Student: What is the starting design, and how does it sit on its target?

Tutor: It is a nanobody against a DUF5753 domain-containing protein from Streptomyces. All structures and outcomes here are a model's predictions, unverified by experiment.

Target: MAAENGAGTPGSVIREWQSVLAEPSGVIDPALARAAHANPRLSSLFPLISHGSLQFSRCTRPPWSRDVPSLFRRHDGRFSVIRLLETGESGHRYVGVADTAPEAVALLSAALPEDWGPAIEGAADEL

Starting nanobody: EVQLQASGGGFVQPGGSLRLSCAASGYTSDVLLIGWFRQAPGKEREFVSAILLIDPGITYYADSVKGRFTISRDNSKNTVYLQMNSLRAEDTATYYCAPSKRLPGSDRPEAYGYWGQGTQVTVSS

Here is the predicted structure of the unmutated complex.
């Protein structure tokens, strides 16, 4: 069943997570990918890898939603959680730093609005 | 109008070191990255390194410079540095720094905004 981690999770999200989890360790930290996938809220969002960061979209095709914080592995081995806001005077917003991937995922999950559900098939303007 | 000024270039022997500086009068709040690029005569401008302004622990490097170059930021001086160690003849180029407002494609010159003057690095015996 394609929607095991919550009602309405598209099959394309599930397939994209399979691809992310299969990436070599040099592309994405496997502990980060596994921790994010284990989280029910994040596993229902469309994952994107960009320059070693793990980003998320509430839709499955570009233009992506850019309203979910991103996960970064730091040079020192810790993890940063950052909102990459596109406009406004803040431009971006620091959520926090954690020593482990599960802790960083928990910070991200706690920062998400409670009324956000699984990603939808489509682009950001259909949300 | 953010203009970035690269400085610190010069002549150095192979195996030597140089530190480049990229100074700005100020960044708008939507600048995400400062990147370094280089251009040798007759070649296209190529990515060298970038640093995330909000979190300088997050850095990017071209494969050709990994382990030899280090990018860093001095928050108090609004300056980004590129420490270049173990320099080789193929590192000879004009080095430029520029701001970017986006992460995807940040290894491409098109992701970066206004380009200032470069600084020449020459590695020669």

Numbering is sequential along each chain. In the nanobody's CDR2, Ile54 rests against target Ile82, His92, Arg93 and Tyr94, Asp55 forms a salt bridge with target Arg74, and Ile58 meets target Phe72. CDR3 reaches target Phe72 and His51, and framework Tyr60 also lies against that histidine. Each candidate is compared with its parent, the best design so far.

Student: Can I order Leu52Phe, Gly57Pro and Asp107Glu together without worrying about losing binding?

Tutor: No, predicted binding drops. In the parent, Leu52 grazes target Phe72 and Ile82, Gly57 makes a backbone hydrogen bond with target His75, and Asp107 contacts target His51. The candidate has no reliable pose. Proline may disrupt the backbone pairing, but no mutation is isolated.

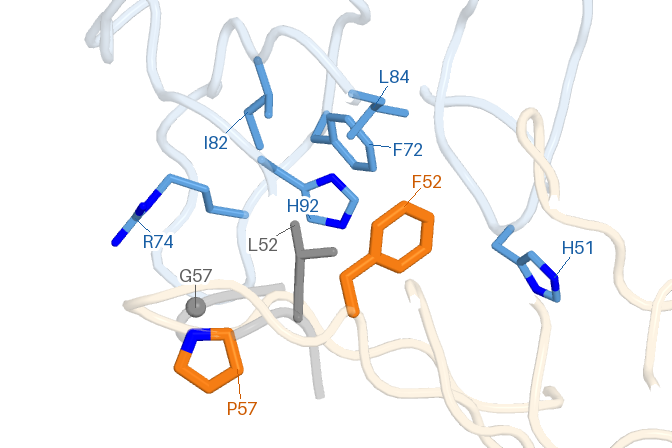
Leu52Phe and Gly57Pro near target Phe72, Arg74 and Ile82, with old side chains gray, new ones orange and target residues blue. Dashes in these pictures mark polar contacts in a single prediction; the text goes by what most predictions agree on, which may be fewer bonds.

Student: What is the expected affinity change for Pro104Ala?

Tutor: A predicted increase, making this the parent. Either CDR3 residue only brushes target Ser50 and His51, but binder Tyr60 gains a hydrogen bond to the His51 backbone. Removing proline's rigid ring may let the loop settle better.

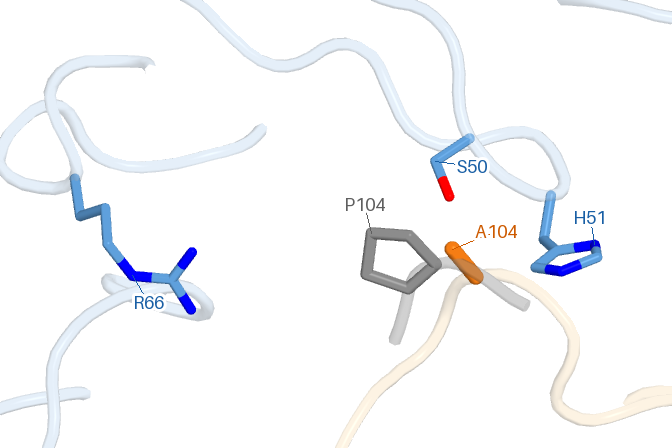
Pro104Ala near target Ser50 and His51.

Student: Is Asp55Leu expected to increase affinity?

Tutor: No, a large decrease is expected. Aspartate pairs with target Arg74, hydrogen-bonds to Ser80 and leans on Tyr94. Leucine can supply neither polar interaction, which probably explains why no dependable pose emerges.

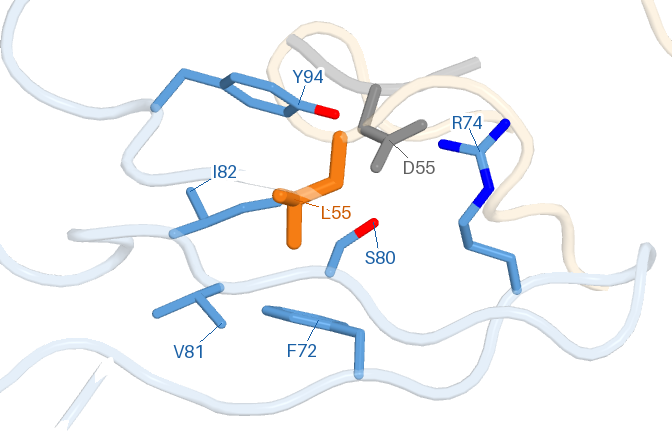
Asp55Leu, overlaid on the parent's pose, near target Arg74, Ser80 and Tyr94.

Student: Can I safely order Ile58Leu?

Tutor: No, binding likely drops sharply. Isoleucine sits against target Phe72, while leucine leaves the pose uncertain. Both are equally large and hydrophobic, so branching may matter.

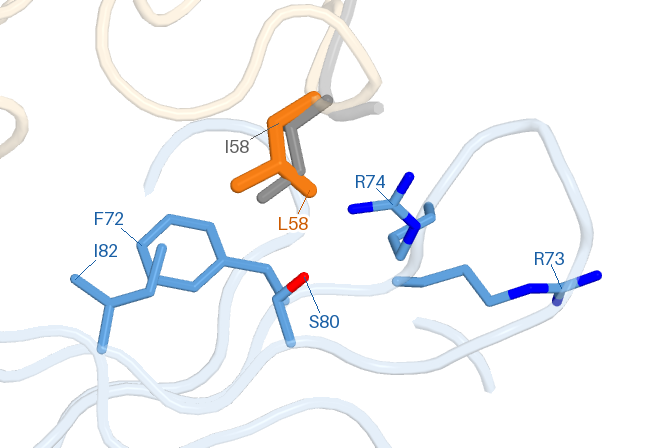
Ile58Leu near target Phe72 and Arg74.

Student: What affinity change is expected for Leu103Val?

Tutor: A large predicted decrease. From CDR3, leucine spans target Ser50, His51, Phe72 and Leu84, with a backbone hydrogen bond to His51. Valine, apparently too short, keeps only Leu84, and binder Tyr60 loses its hydrogen bond.

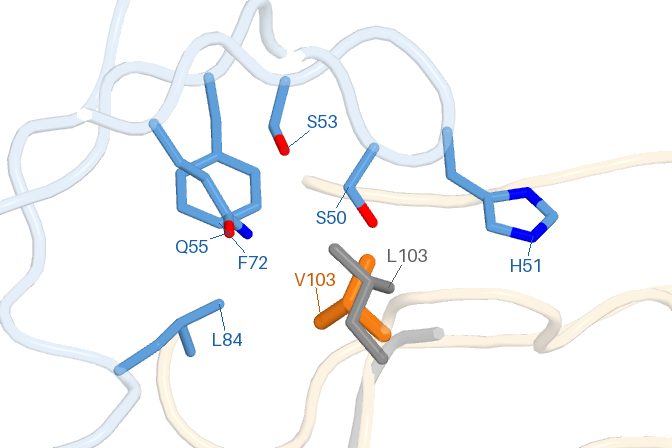
Leu103Val near target Ser50, His51, Phe72 and Leu84.

Student: Are Gly57Gln and Ser106Ile together expected to increase affinity?

Tutor: Yes, an increase is expected, and both carry forward. Gln57 keeps the backbone bond with target His75, adds contact with Arg74 and Asp76, and hydrogen-bonds to the Asp76 backbone. Ile106 nestles against target His51, which serine hardly reaches. Either or both could be responsible.

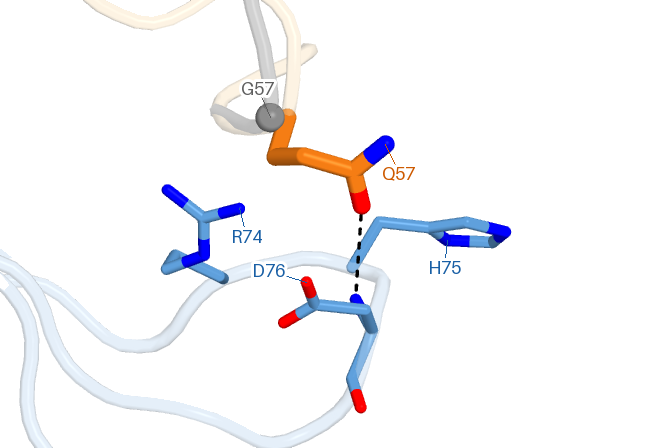
Gly57Gln near target Arg74, His75 and Asp76.

Student: Can I order Ile58Leu on this parent without losing binding?

Tutor: No, predicted binding falls again, though less steeply. Leucine keeps target Phe72 and adds Arg74, so the contacts alone don't explain the loss.

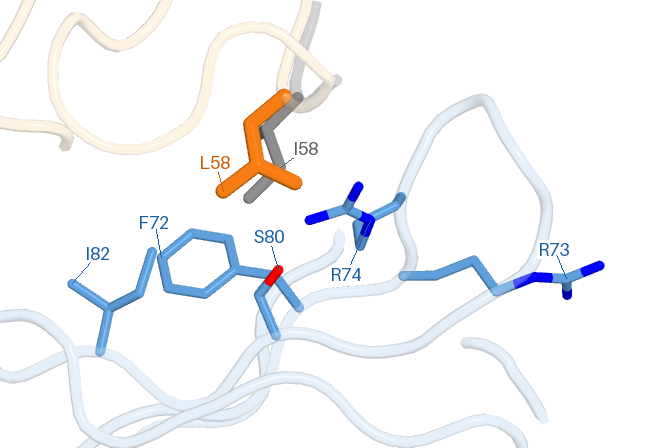
Ile58Leu near target Phe72, Arg74 and Ile82.

Student: What is the expected affinity change for Arg102Tyr?

Tutor: None to speak of is predicted, so the parent stays. Neither side chain at this CDR3 position holds a lasting contact with the target.

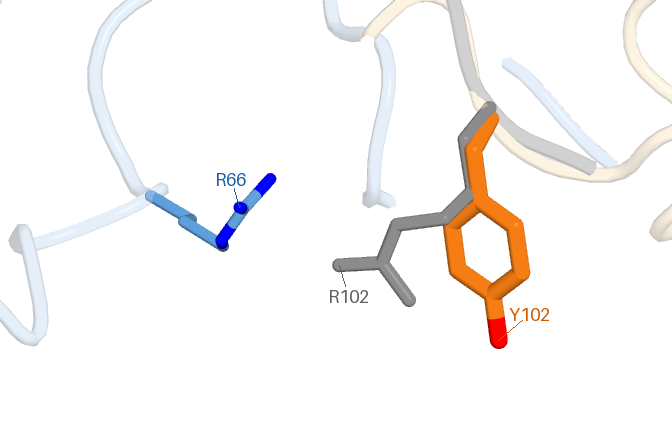
Arg102Tyr with target Arg66.

Student: Should Ala104Gln, Gly105His and Asp107Tyr together increase affinity?

Tutor: No change is expected. Position 104 still only skims the target, and 105 keeps its backbone bond to target His51. Tyr107 lies more fully against His51 than aspartate does, and binder Leu103 and Ile106 gain backbone bonds to target Ser50 and His51, respectively. These additions bring no net benefit, and the parent stays.

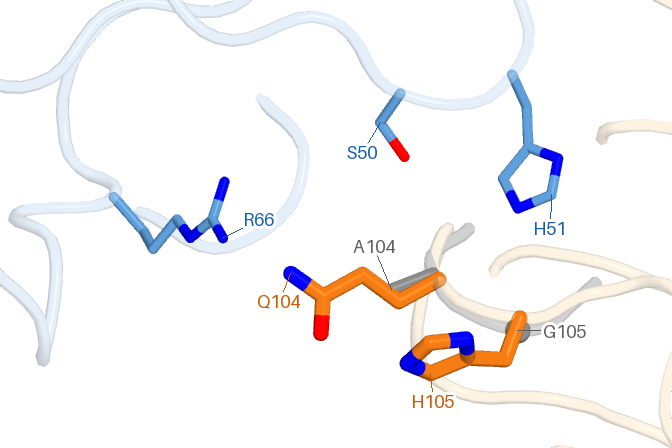
Ala104Gln and Gly105His near target Ser50, His51 and Arg66.

Student: Can I order Thr59Lys without worrying about binding?

Tutor: Yes, predicted binding improves, and this becomes the parent. Threonine in CDR2 has no stable target contact, whereas lysine lies against target His75, probably thanks to its longer reach.

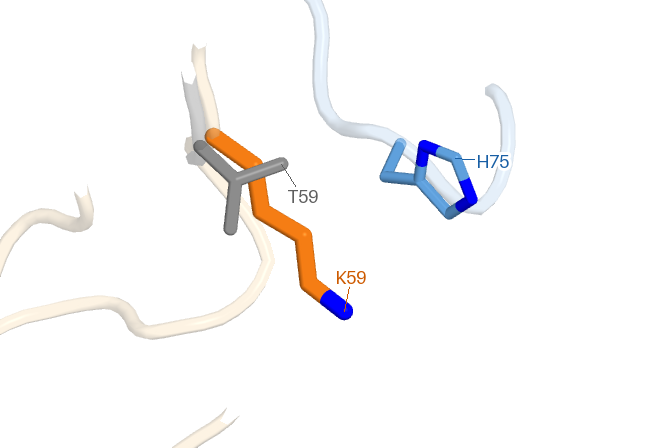
Thr59Lys beside target His75.

Student: What change is expected from Lys59Asn with Leu103Asn?

Tutor: A large decrease in predicted affinity. Asn59 trades packing against target His75 for a hydrogen bond, Asn103 loses all of leucine's contacts, and binder Gln57 stops packing against target Asp76. A small polar residue probably suits the patch around target Phe72 and Leu84 poorly, though the mutations aren't separated.

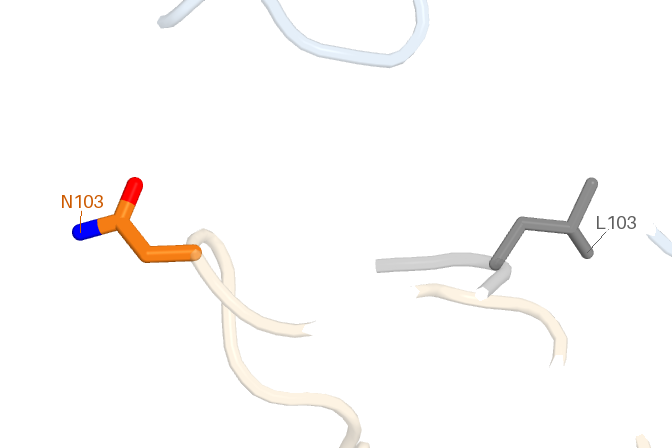
Leu103Asn, with the parent overlaid on the new pose and no target residue close enough to draw.

Student: Is Ile54Val expected to increase affinity?

Tutor: No, essentially no change is expected, so isoleucine stays. Valine gives up target Arg93 but keeps Ile82 and Tyr94, which seems to be enough.

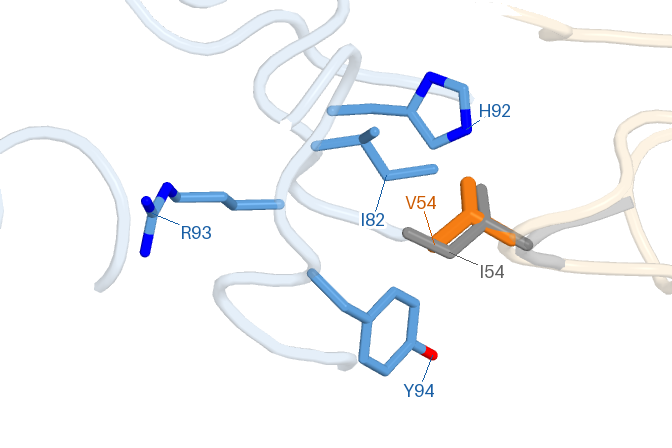
Ile54Val near target Ile82, Arg93 and Tyr94.

Student: Can I safely order Ser29Asn, Leu32Asn and Gly105Asp together?

Tutor: No, binding likely drops a great deal. Both CDR1 asparagines gain hydrogen bonds with target Arg93, Asn29 through backbone, but position 32 gives up target Leu84. Asp105 loses the backbone bond to target His51, and binder Leu103 slips off target Ser50 and His51. The new polar contacts apparently cannot cover those losses.

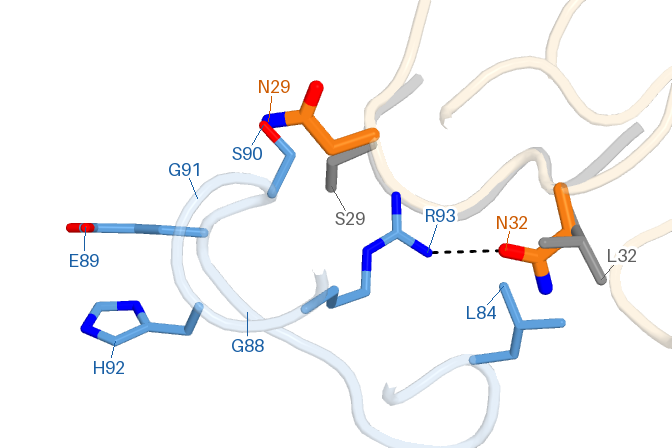
Ser29Asn and Leu32Asn near target Leu84, Ser90 and Arg93.

Student: What is the expected affinity change for Asp30His?

Tutor: Next to none is predicted, and the parent stays. Aspartate in CDR1 has no persistent contact, and histidine merely grazes target Ser90, Gly91 and His92. Binder Gly105 loses its bond to target His51 without evident net cost.

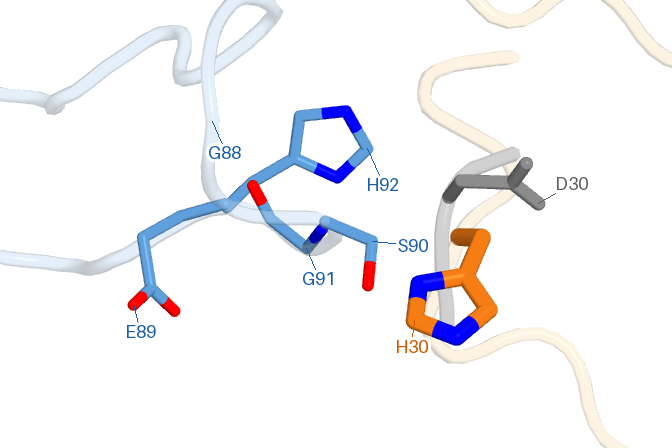
Asp30His near target Ser90, Gly91 and His92.

Student: Are Ile54Val, Arg102Asp and Leu103Phe together expected to increase affinity?

Tutor: Yes, an increase is expected, and all three carry forward. Val54 retains isoleucine's contacts, and position 102 still has none. Phe103 keeps leucine's partners and adds target Ser53. The backbone bond to target His51 shifts from binder Gly105 to Ala104, while binder Asp55 loses a hydrogen bond to target Tyr94. The larger ring plausibly fills the patch better, but its contribution isn't isolated, and the charge reversal at 102 could matter.

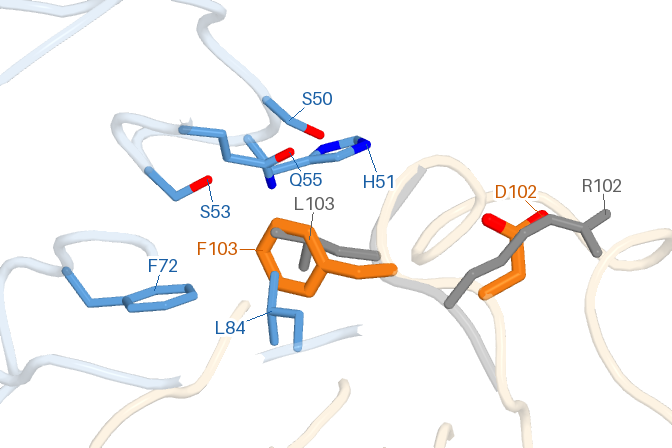
Leu103Phe and Arg102Asp, with target His51, Ser53, Phe72 and Leu84.

Student: Can I order Ser29Gly, Leu52Val and Ala104Ser together without losing binding?

Tutor: No, predicted binding falls sharply. Positions 29 and 104 lose backbone bonds to target Arg93 and His51, respectively, and Val52 no longer brushes target Leu84. Binder Leu32 also leaves Leu84, Tyr60 loses its hydrogen bond, and Phe103 swaps packing against target Ser50 for a backbone bond. The interface seems to loosen broadly, with no single culprit.

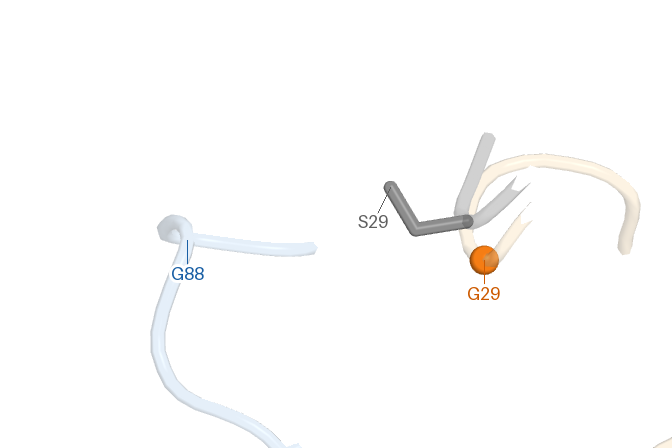
Ser29Gly near target Gly88.

Student: What change is expected from Leu32Val, Phe103Leu and Ala104Asn?

Tutor: A decrease in predicted affinity. Val32 loses target Leu84 and scarcely reaches Arg93, while Leu103 keeps only target Leu84. Asn104 exchanges the backbone bond to target His51 for hydrogen bonds to target Ser50 and Gln55, and binder Ser29 and Tyr60 lose their bonds. Leucine spans the patch in earlier parents, so its size alone is unlikely to explain this.

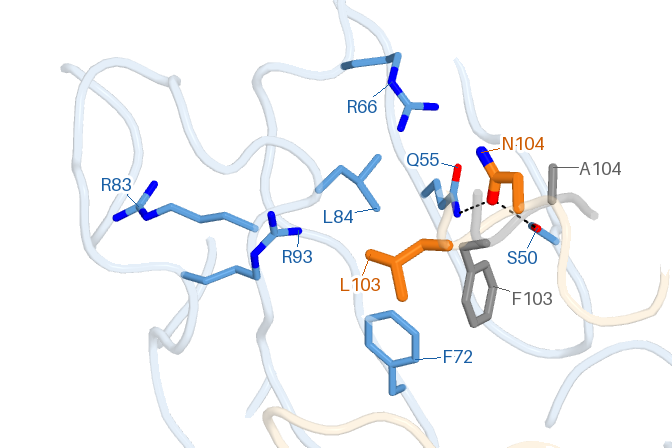
Phe103Leu and Ala104Asn near target Ser50, Gln55, Phe72 and Leu84.

Student: Is Leu52Phe alone expected to increase affinity?

Tutor: No change is expected, so leucine stays. It just skims target Ile82 and Leu84, whereas phenylalanine presses against both and Phe72. Binder Ser29 gains a hydrogen bond to target Glu86, but Tyr60 loses its own to target His51, perhaps cancelling the gains.

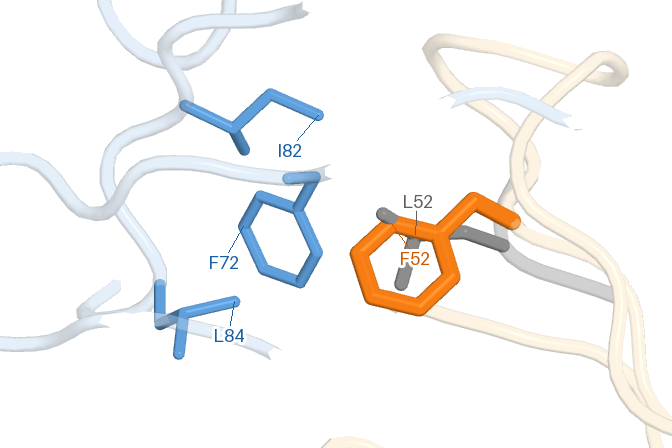
Leu52Phe near target Phe72, Ile82 and Leu84.

Student: Which design is best overall?

Tutor: The one carrying Ile54Val, Gly57Gln, Thr59Lys, Arg102Asp, Leu103Phe, Pro104Ala and Ser106Ile. It is predicted to bind far better than the start, with a confidently modelled interface.

Its sequence is: EVQLQASGGGFVQPGGSLRLSCAASGYTSDVLLIGWFRQAPGKEREFVSAILLVDPQIKYYADSVKGRFTISRDNSKNTVYLQMNSLRAEDTATYYCAPSKDFAGIDRPEAYGYWGQGTQVTVSS

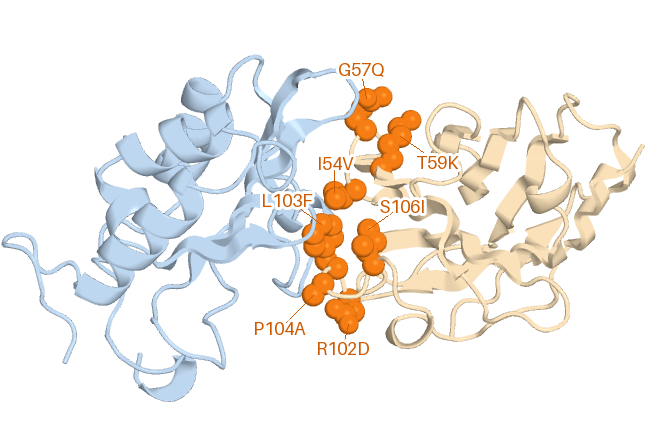
The whole final complex, with the target pale blue, the binder pale orange and side chains that differ from the start as orange spheres.

Student: So what does this target want from a binder?

Tutor: In CDR2, the predictions favor aspartate at 55 facing target Arg74 and Ser80, isoleucine at 58 against target Phe72, and a long lysine at 59 reaching target His75. Glutamine at 57 fits along target Arg74 to Asp76, and either valine or isoleucine at 54 covers target Ile82 and Tyr94.

In CDR3, they favor a large hydrophobic residue at 103, spanning target His51, Phe72 and Leu84. Alanine at 104, isoleucine at 106 and framework Tyr60 gather around target His51 in the best design, while CDR1 Leu32 covers target Leu84. Positions 30 and 102 appear more forgiving.

They argue against losing the acid at 55, using leucine at 58 or shortening 103. Proline at 57, asparagine at 103 and smaller or polar residues at 32 are also suspect, though they appear only in combinations. Candidates that gain hydrogen bonds while giving up hydrophobic packing tend to fare worse.